Designing an Antibody Fv Against a DUF4143 Domain-Containing Protein

The target is a DUF4143 domain-containing protein from Lachnospiraceae: MSLLLVDKPSALLENAVAVYLKRRFGEEVYYFKSTQTGIDIDFFIPGEECAIQVAYSLETEEDRETKSLVSFAEKTKGIRRLIIVTNEGERTITKDGLTIEVIPAYKFILGAAF

The starting Fv, numbered sequentially along each chain, is: VH: QVQLKESGPGLVAPSQSLSITCTVSGFSVKLSRVNWVRQPPGKGLEWLGMIRNRGDTFYNSALKSRLSISKDNSKSQVFLKMNSLHTDDTARYYCARMLGFELDYWGQGTTLTVSS VL: DIQMTQSPASLSASVGETVTITCRASGNLENRLAWYQQKQGKSPQLLVYYASRLEDGVPSRFSGSGSGTQYSLKINSLQPEDFGSYYCQHSSIWSTTFGGGTKLEIK

The predicted pose of the binder on its target:
Amino acid sequence: MSLLLVDKPSALLENAVAVYLKRRFGEEVYYFKSTQTGIDIDFFIPGEECAIQVAYSLETEEDRETKSLVSFAEKTKGIRRLIIVTNEGERTITKDGLTIEVIPAYKFILGAAF
Amino acid sequence: QVQLKESGPGLVAPSQSLSITCTVSGFSVKLSRVNWVRQPPGKGLEWLGMIRNRGDTFYNSALKSRLSISKDNSKSQVFLKMNSLHTDDTARYYCARMLGFELDYWGQGTTLTVSS
Amino acid sequence: DIQMTQSPASLSASVGETVTITCRASGNLENRLAWYQQKQGKSPQLLVYYASRLEDGVPSRFSGSGSGTQYSLKINSLQPEDFGSYYCQHSSIWSTTFGGGTKLEIK
Repeated sequence: MSLLLVDKPSALLENAVAVYLKRRFGEEVYYFKSTQTGIDIDFFIPGEECAIQVAYSLETEEDRETKSLVSFAEKTKGIRRLIIVTNEGERTITKDGLTIEVIPAYKFILGAAF
Repeated sequence: QVQLKESGPGLVAPSQSLSITCTVSGFSVKLSRVNWVRQPPGKGLEWLGMIRNRGDTFYNSALKSRLSISKDNSKSQVFLKMNSLHTDDTARYYCARMLGFELDYWGQGTTLTVSS
Repeated sequence: DIQMTQSPASLSASVGETVTITCRASGNLENRLAWYQQKQGKSPQLLVYYASRLEDGVPSRFSGSGSGTQYSLKINSLQPEDFGSYYCQHSSIWSTTFGGGTKLEIK
């Protein structure tokens, strides 16, 4: 029985996004974790002024993922774009006056954002 | 504050080559994409090409054989070269930063006149 | 190889009027469409991106709309400073294309 059938679809999705971003931007893809603020951002692309979270589904994760992005944007000057990459679904979330783009992974890895 | 500034020769004879330098500040050329756009007098905007953060380049297919874009990350400069100039290449030449799929900051442009 | 047709090529209108400029594409742009204003003698300035999102500092009388192959820029309650040229723009990951432009003249 494969561990892939039992475990962590969001980790597989995050890895697919990571592979795409590394091919697109090389070493200019960053992970951000601040012990002072507790903000965790899956990917930060400074040349696009863009922070990205990956979540397989937003049914239970929306509040956490949107809070992380908003907190990062409030702390980090020059953030223009906030993206959540999901397995499915395409929409826009407005939170605290900020726009968050929800993009399905299959579109994202085909260059829907940049 | 993001700024881009083009500098070039102003006047060039036909058949010669053009070199224009885009000097930037307020953002990193190493991390960013920069596009070149020109505008003949009284006419619309024409995309020439782009250089991406990793140094790869893309060109307007109609002009590709005459164009070269390069950069120097340490000098914060992007370069446009165009060979075999015609009088039709007379235009204002702009460099612009790209985020996503839009050009959010433009230089003031520099005018090139190609005159026999 | 997306082709873009912008219309009208020129337009005259009075202060206070509402005008609409359109951009039609030969294929689906997936909302990767931007609008620029260029005042005479100046560089283009970004107004709208992703079809409908206003760039910071752009007056709310400007709005973008559309999807698929047809997009519009609407200017409500025209002001004297809105005189100039307007361009739509689409980019793929490989290339960028501008519409032919619309010259807006204030009567």

Nothing here is measured; all structures and outcomes are computed predictions.

Problem: What happens when heavy D104N is combined with light E30D?

Solution: The variant ranks higher and becomes the parent sequence, the design on which further mutations are made. Neutralizing heavy D104 in CDR-H3 removes its salt bridge with target R80, and shortening light E30 in CDR-L1 removes its bridge with target K107. Heavy R97 gains a hydrogen bond to the backbone of target G47, while heavy N53 loses its bond to the backbone of target F25. These contacts do not readily explain the improvement.

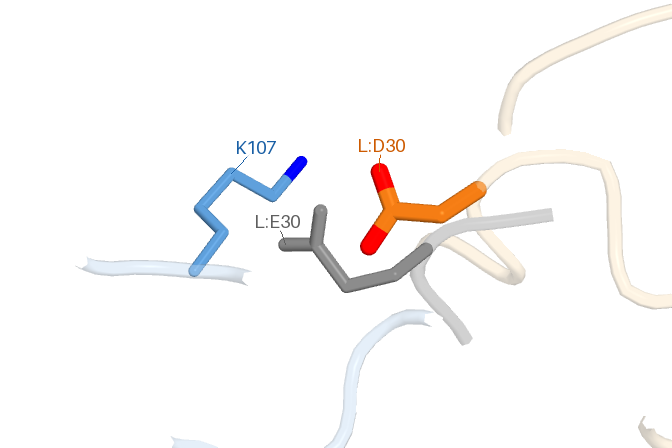
Light E30D is shown by target K107, with the old side chain gray, the new one orange and the target blue. Throughout, dashed lines are the polar contacts of just the one model drawn; some don't hold up in repeat predictions, and the text doesn't count them.

Problem: How do heavy N53Y, R97L and E102T fare together with light Y50M?

Solution: They rank far lower, and the Fv cannot be placed reliably on the target. Heavy N53 and light Y50 only graze the surface in the parent, but in CDR-H3, heavy R97 pairs with target E49 and heavy E102 with target R80. Losing those complementary charges is a plausible cause.

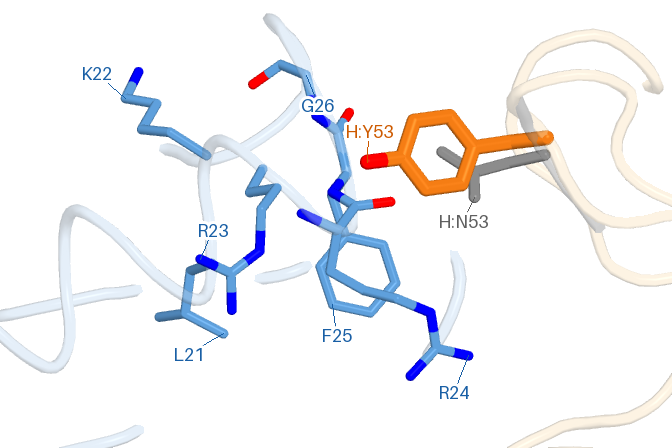
Heavy N53Y is laid onto the parent's pose near target R23, R24 and F25.

Problem: What about heavy R33F and L99R with light Y50D and I93S?

Solution: This variant also falls far lower, with no dependable pose. Phenylalanine cannot reproduce the salt bridge from heavy R33 in CDR-H1 to target E48. Arginine at heavy 99 puts a long, charged side chain where leucine rests against target E48, E49 and R80. Either could hurt, and the light mutations may contribute.

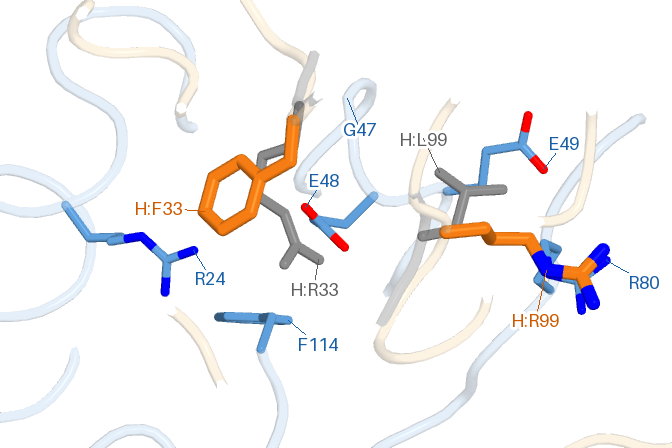
Heavy L99R and R33F are overlaid on the parent's pose by target R24, E48, E49 and R80.

Problem: Suppose heavy R97T, G100V and F101M accompany light D30N. What follows?

Solution: The ranking is far lower and the binding geometry uncertain. In the parent, heavy R97 holds target G47 and E49, the backbone of heavy G100 bonds to target E48, and heavy F101 lies against target A112, A113 and F114. Much of the CDR-H3 contact surface changes at once, and branched valine may not allow the backbone shape that glycine adopts.

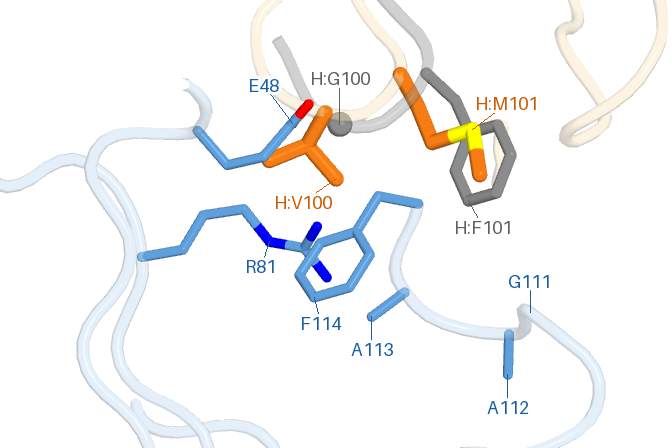
Heavy G100V and F101M are placed on the parent's pose beside target E48, A112, A113 and F114.

Problem: Where does heavy L99I with light I93Y land?

Solution: It ranks about level with the parent sequence and is not kept. The pose shifts, with heavy I99 still against target E48 and E49 but no longer R80. Light Y93 in CDR-L3 bonds to target E101 and meets A112 and A113, while heavy K30 loses its salt bridge with target E28. Gains and losses appear to cancel.

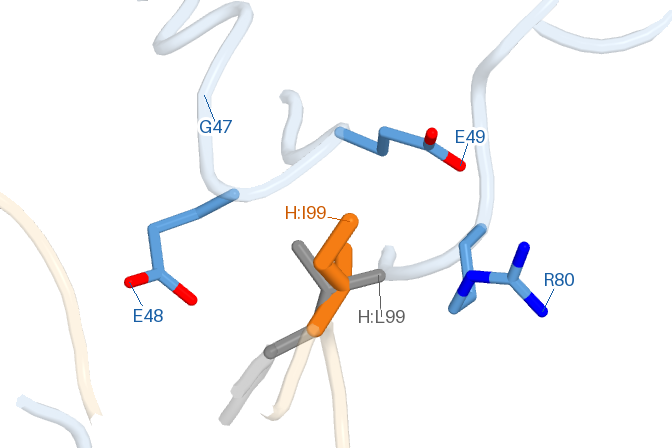
Heavy L99I is shown with target G47, E48, E49 and R80.

Problem: What is the effect of heavy L31I, L99K and F101I plus light Y49S?

Solution: The variant ranks far lower. Heavy K99 gains a salt bridge with target E49, but brings positive charge close to target R80. That arginine loses its bridges to heavy E102 and light E55, along with its packing against the framework residue light Y49. Heavy I101 only skims target A113 and F114. The disruption around target R80 probably outweighs the new charge pair.

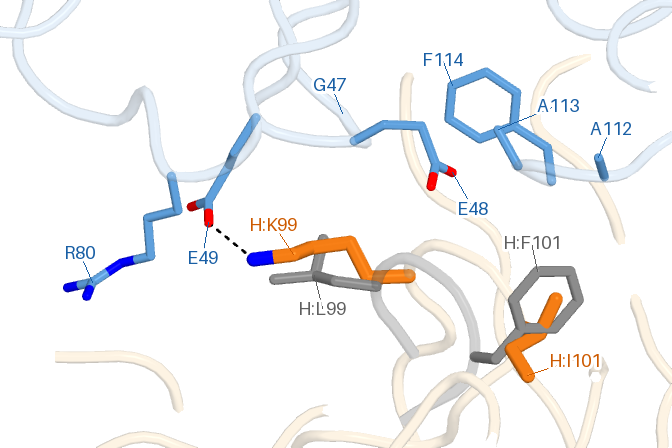
Heavy L99K and F101I appear with target E49, R80, A113 and F114.

Problem: How do heavy N53S, G100K and N104E behave alongside light D30Y?

Solution: They rank far lower and yield no trustworthy complex. Of the replaced residues, only heavy G100 makes more than a glancing contact, through its backbone bond to target E48. Crowding by lysine there is a reasonable suspicion, though this variant does not isolate it.

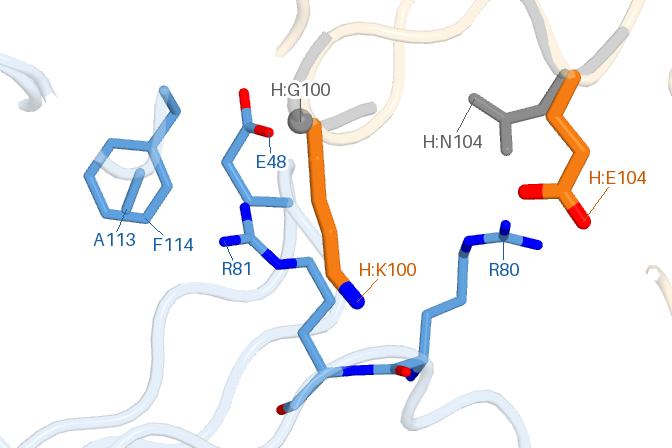
Heavy G100K and N104E are laid onto the parent's pose near target E48, R80 and R81.

Problem: What does heavy R52Y do alone?

Solution: It ranks lower. Heavy R52 in CDR-H2 lies against target R24 despite their shared positive charge, whereas tyrosine hardly engages it. Arginines can stack their flat ends together, so the lost packing may be worth more than any relief from repulsion.

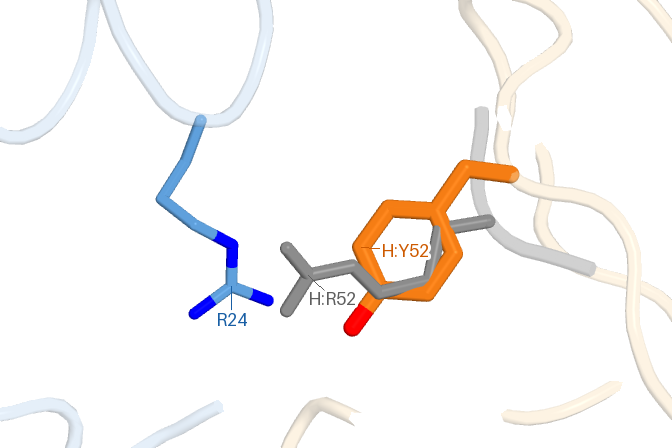
Heavy R52Y is shown beside target R24.

Problem: What comes of heavy R52K, R97I and F101Y with light R32Y?

Solution: The result ranks far lower, and its placement is unresolved. Isoleucine cannot replace the salt bridge from heavy R97 to target E49, and tyrosine adds a polar hydroxyl where heavy F101 meets the nonpolar side chains of target A112, A113 and F114. No single mutation can be assigned the blame.

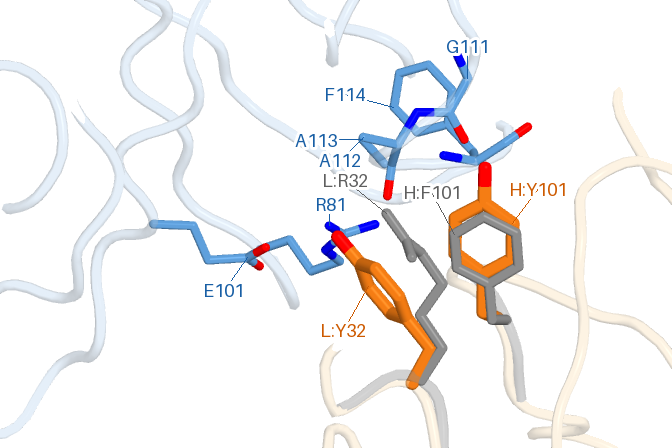
Heavy F101Y and light R32Y are overlaid on the parent's pose by target E101, A112, A113 and F114.

Problem: And heavy R52K by itself?

Solution: This ranks lower. Lysine keeps a positive charge near target R24 but loses the packing, and heavy R54 slips off target F25. Since tyrosine falls short too, the position seems to favor the particular shape and reach of arginine.

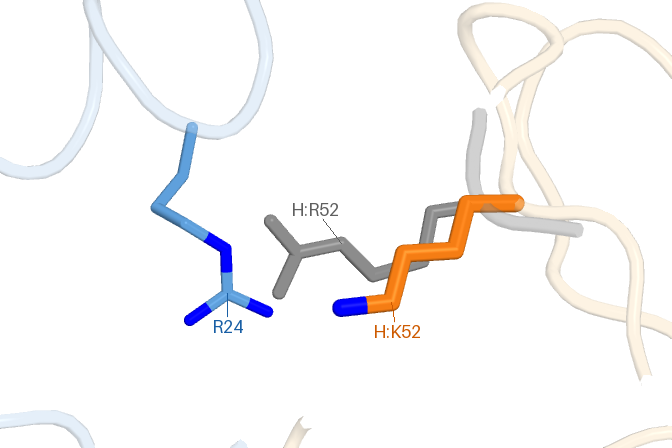
Heavy R52K is drawn with target R24.

Problem: How does a variant with heavy R33F, R54E, L99M and F101I compare?

Solution: It comes out far lower, without a reliable pose. It gives up the charge that pairs heavy R33 with target E48, and reverses that of heavy R54, which bonds to the backbone of target R23. Heavy 99 and 101 stay hydrophobic but change shape. These effects cannot be separated.

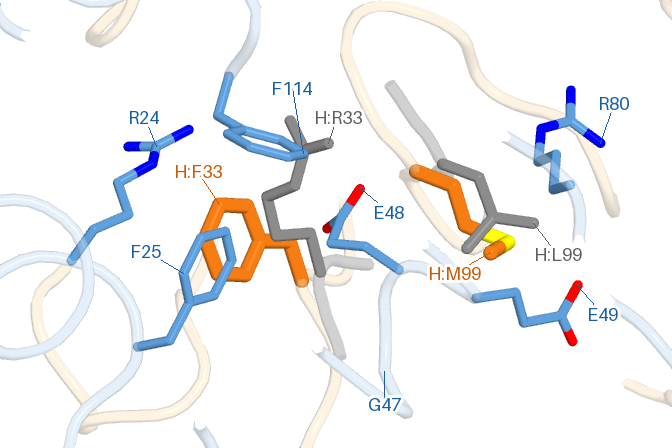
Heavy L99M and R33F are shown among target R24, E48, E49 and R80.

Problem: What if the mutations are light Y49F and R53N?

Solution: The variant ranks lower. Light R53 in CDR-L2 lies against target E101 and forms a salt bridge with it, while the shorter, neutral asparagine merely brushes target T99. Light F49 does not maintain the tyrosine's contact with target R80, and heavy K30 loses its bridge to target E28. A new hydrogen bond from heavy N53 to target R24 apparently cannot compensate.

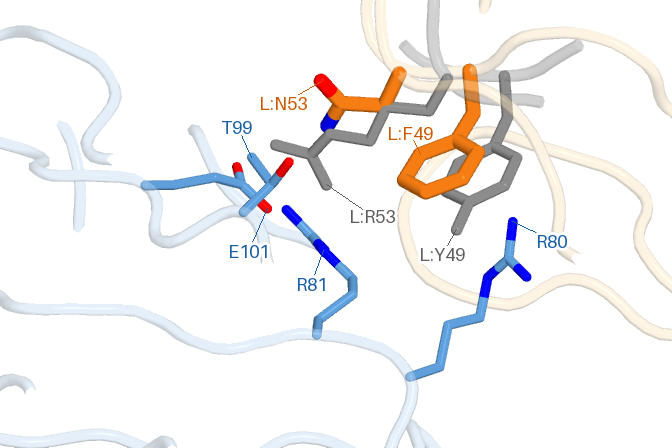
Light R53N and Y49F appear with target R80, R81, T99 and E101.

Problem: Where do heavy K30E, G100S, E102R and N104D leave the design?

Solution: It ranks far lower, with no convincing placement. In the parent's geometry, heavy E30 would face target E28 and heavy R102 would face target R80, turning attraction into likely repulsion. Restoring the original aspartate at heavy 104 does not rescue the combination.

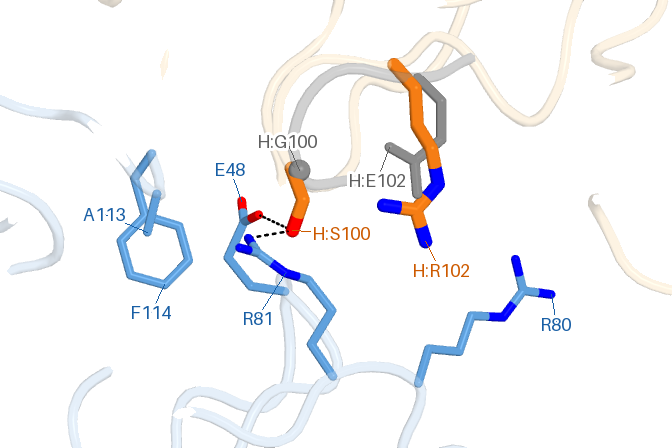
Heavy G100S and E102R are shown near target E48, R80 and R81.

Problem: What happens when heavy E102R is paired with light K in place of R, the mutation R32K?

Solution: Again the ranking is far lower and the pose uncertain. The light mutation preserves charge at a residue that only grazes target A112. Suspicion therefore falls mainly on heavy E102R, which replaces an acidic partner of target R80 with another arginine.

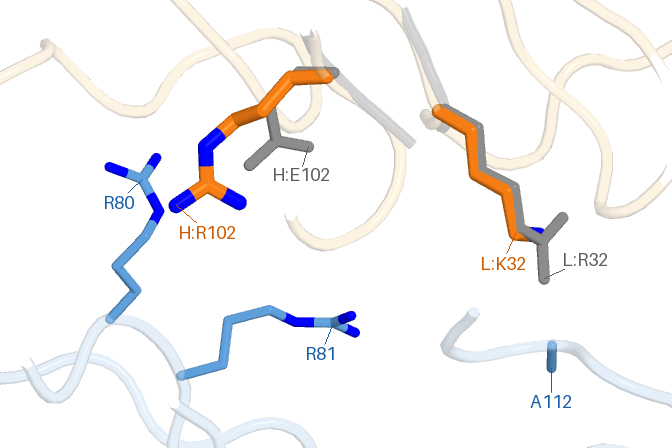
Heavy E102R and light R32K are placed on the parent's pose by target R80, R81 and A112.

Problem: How do heavy N53T, R54I and L99I fare with light N31V?

Solution: They rank higher, and all pass into the new parent sequence. Heavy I54 rests on target R24, heavy I99 on target E48 and E49, and light V31 finds target T99, while heavy T53 remains peripheral. These branched hydrophobic residues may suit the carbon portions of the target's polar side chains. The pose also shifts: heavy R52 bonds to the backbone of target G111, heavy F101 now lies against target R81 and E101, and heavy K30 parts from target E28. Heavy L99I also appears in the earlier level result, so it cannot simply take the credit.

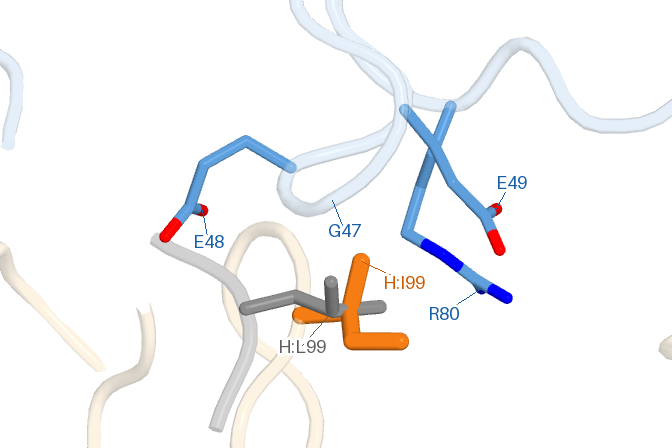
Heavy L99I is drawn beside target G47, E48, E49 and R80.

Problem: What does heavy I99G do to this parent?

Solution: It sends the ranking far lower and leaves no dependable pose. Glycine removes the side chain that sits against target E48 and E49, and may also loosen CDR-H3. As a lone mutation, it is good evidence that this position needs bulk.

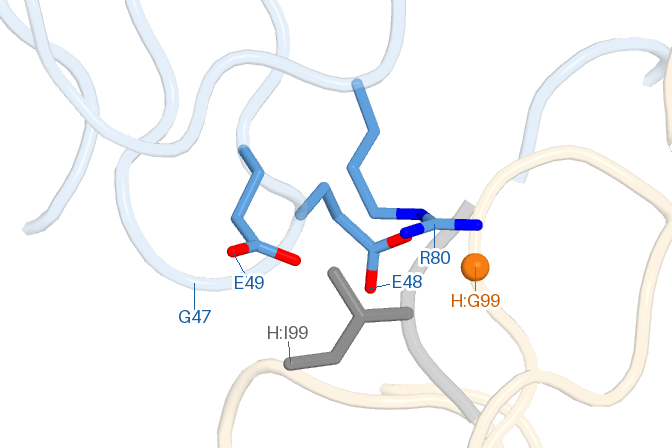
Heavy I99G is shown with target G47, E48, E49 and R80.

Problem: What about heavy L31E and R33Q, both in CDR-H1?

Solution: The pair ranks far lower. Heavy E31 keeps contact with target F25 but not with E28, whose negative charge it now shares. Neutral heavy Q33 loses the salt bridge to target E48, and heavy R52 lets go of target F114. A more negative loop seems poorly matched to these acidic neighbors.

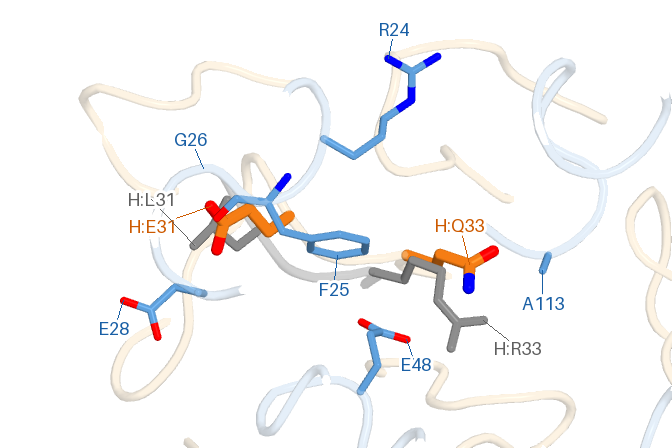
Heavy L31E and R33Q appear by target F25, E28 and E48.

Problem: What is the effect of heavy F101H?

Solution: It ranks higher and is kept. Histidine preserves the ring's packing against target R81 and E101 and adds hydrogen bonds to both. Heavy R33 also settles against target F114 and light Y50 against target E101, although light I93 leaves target A113. A polar ring plausibly suits the charged surroundings that heavy 101 occupies in the shifted pose.

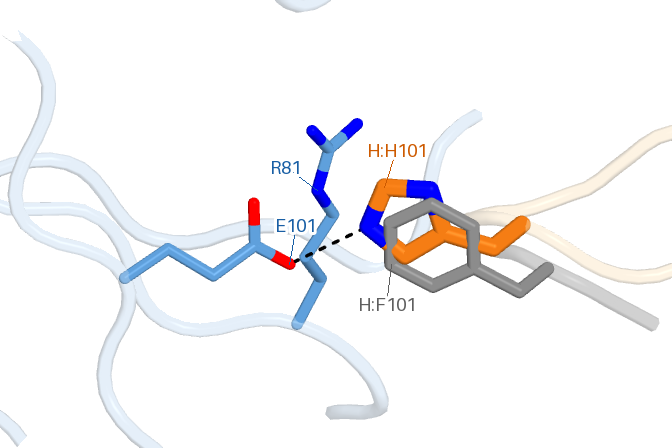
Heavy F101H is shown with target R81 and E101.

The best design overall carries heavy N53T, R54I, L99I, F101H and D104N with light E30D and N31V. It ranks far higher than the start, and its interface is predicted with confidence: VH: QVQLKESGPGLVAPSQSLSITCTVSGFSVKLSRVNWVRQPPGKGLEWLGMIRTIGDTFYNSALKSRLSISKDNSKSQVFLKMNSLHTDDTARYYCARMIGHELNYWGQGTTLTVSS VL: DIQMTQSPASLSASVGETVTITCRASGNLDVRLAWYQQKQGKSPQLLVYYASRLEDGVPSRFSGSGSGTQYSLKINSLQPEDFGSYYCQHSSIWSTTFGGGTKLEIK

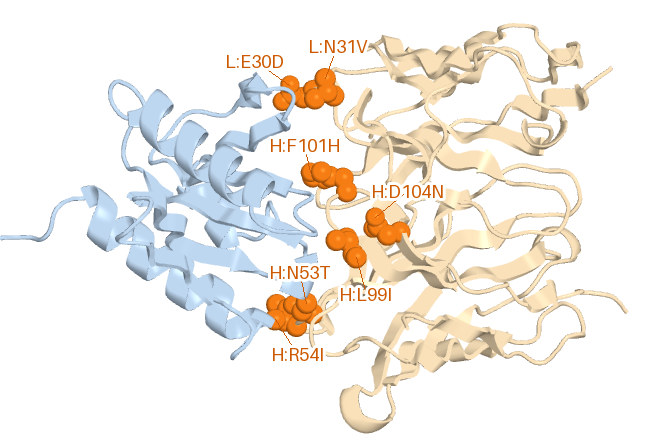
The whole final complex is shown with the target pale blue, the binder pale orange and the side chains that differ from the start as orange spheres.

What, then, does this target want? The predictions favor an interface centered on CDR-H3. That means an aliphatic side chain at heavy 99 against target E48 and E49 and, in the final pose, a hydrogen-bonding ring at heavy 101 against target R81 and E101. They also favor keeping heavy R97 by the backbone of target G47, heavy G100 by target E48 and acidic heavy E102 by target R80, although these change only alongside other mutations. Light Y49 and E55 complete the setting for target R80.

Around that center, the favored design has hydrophobic heavy L31 on target F25 and E28, positive heavy R33 by target E48, and arginine specifically at heavy 52, near target R24, G111 and F114. Heavy I54 and light V31 add nonpolar packing, while light R32 and Y50 engage target E101.

The predictions argue against new positive charge near target R80, a more negative CDR-H1, and glycine at heavy 99. They do not reward every salt bridge, since those from heavy K30, heavy D104 and light E30 all disappear on the way to the highest-ranked design.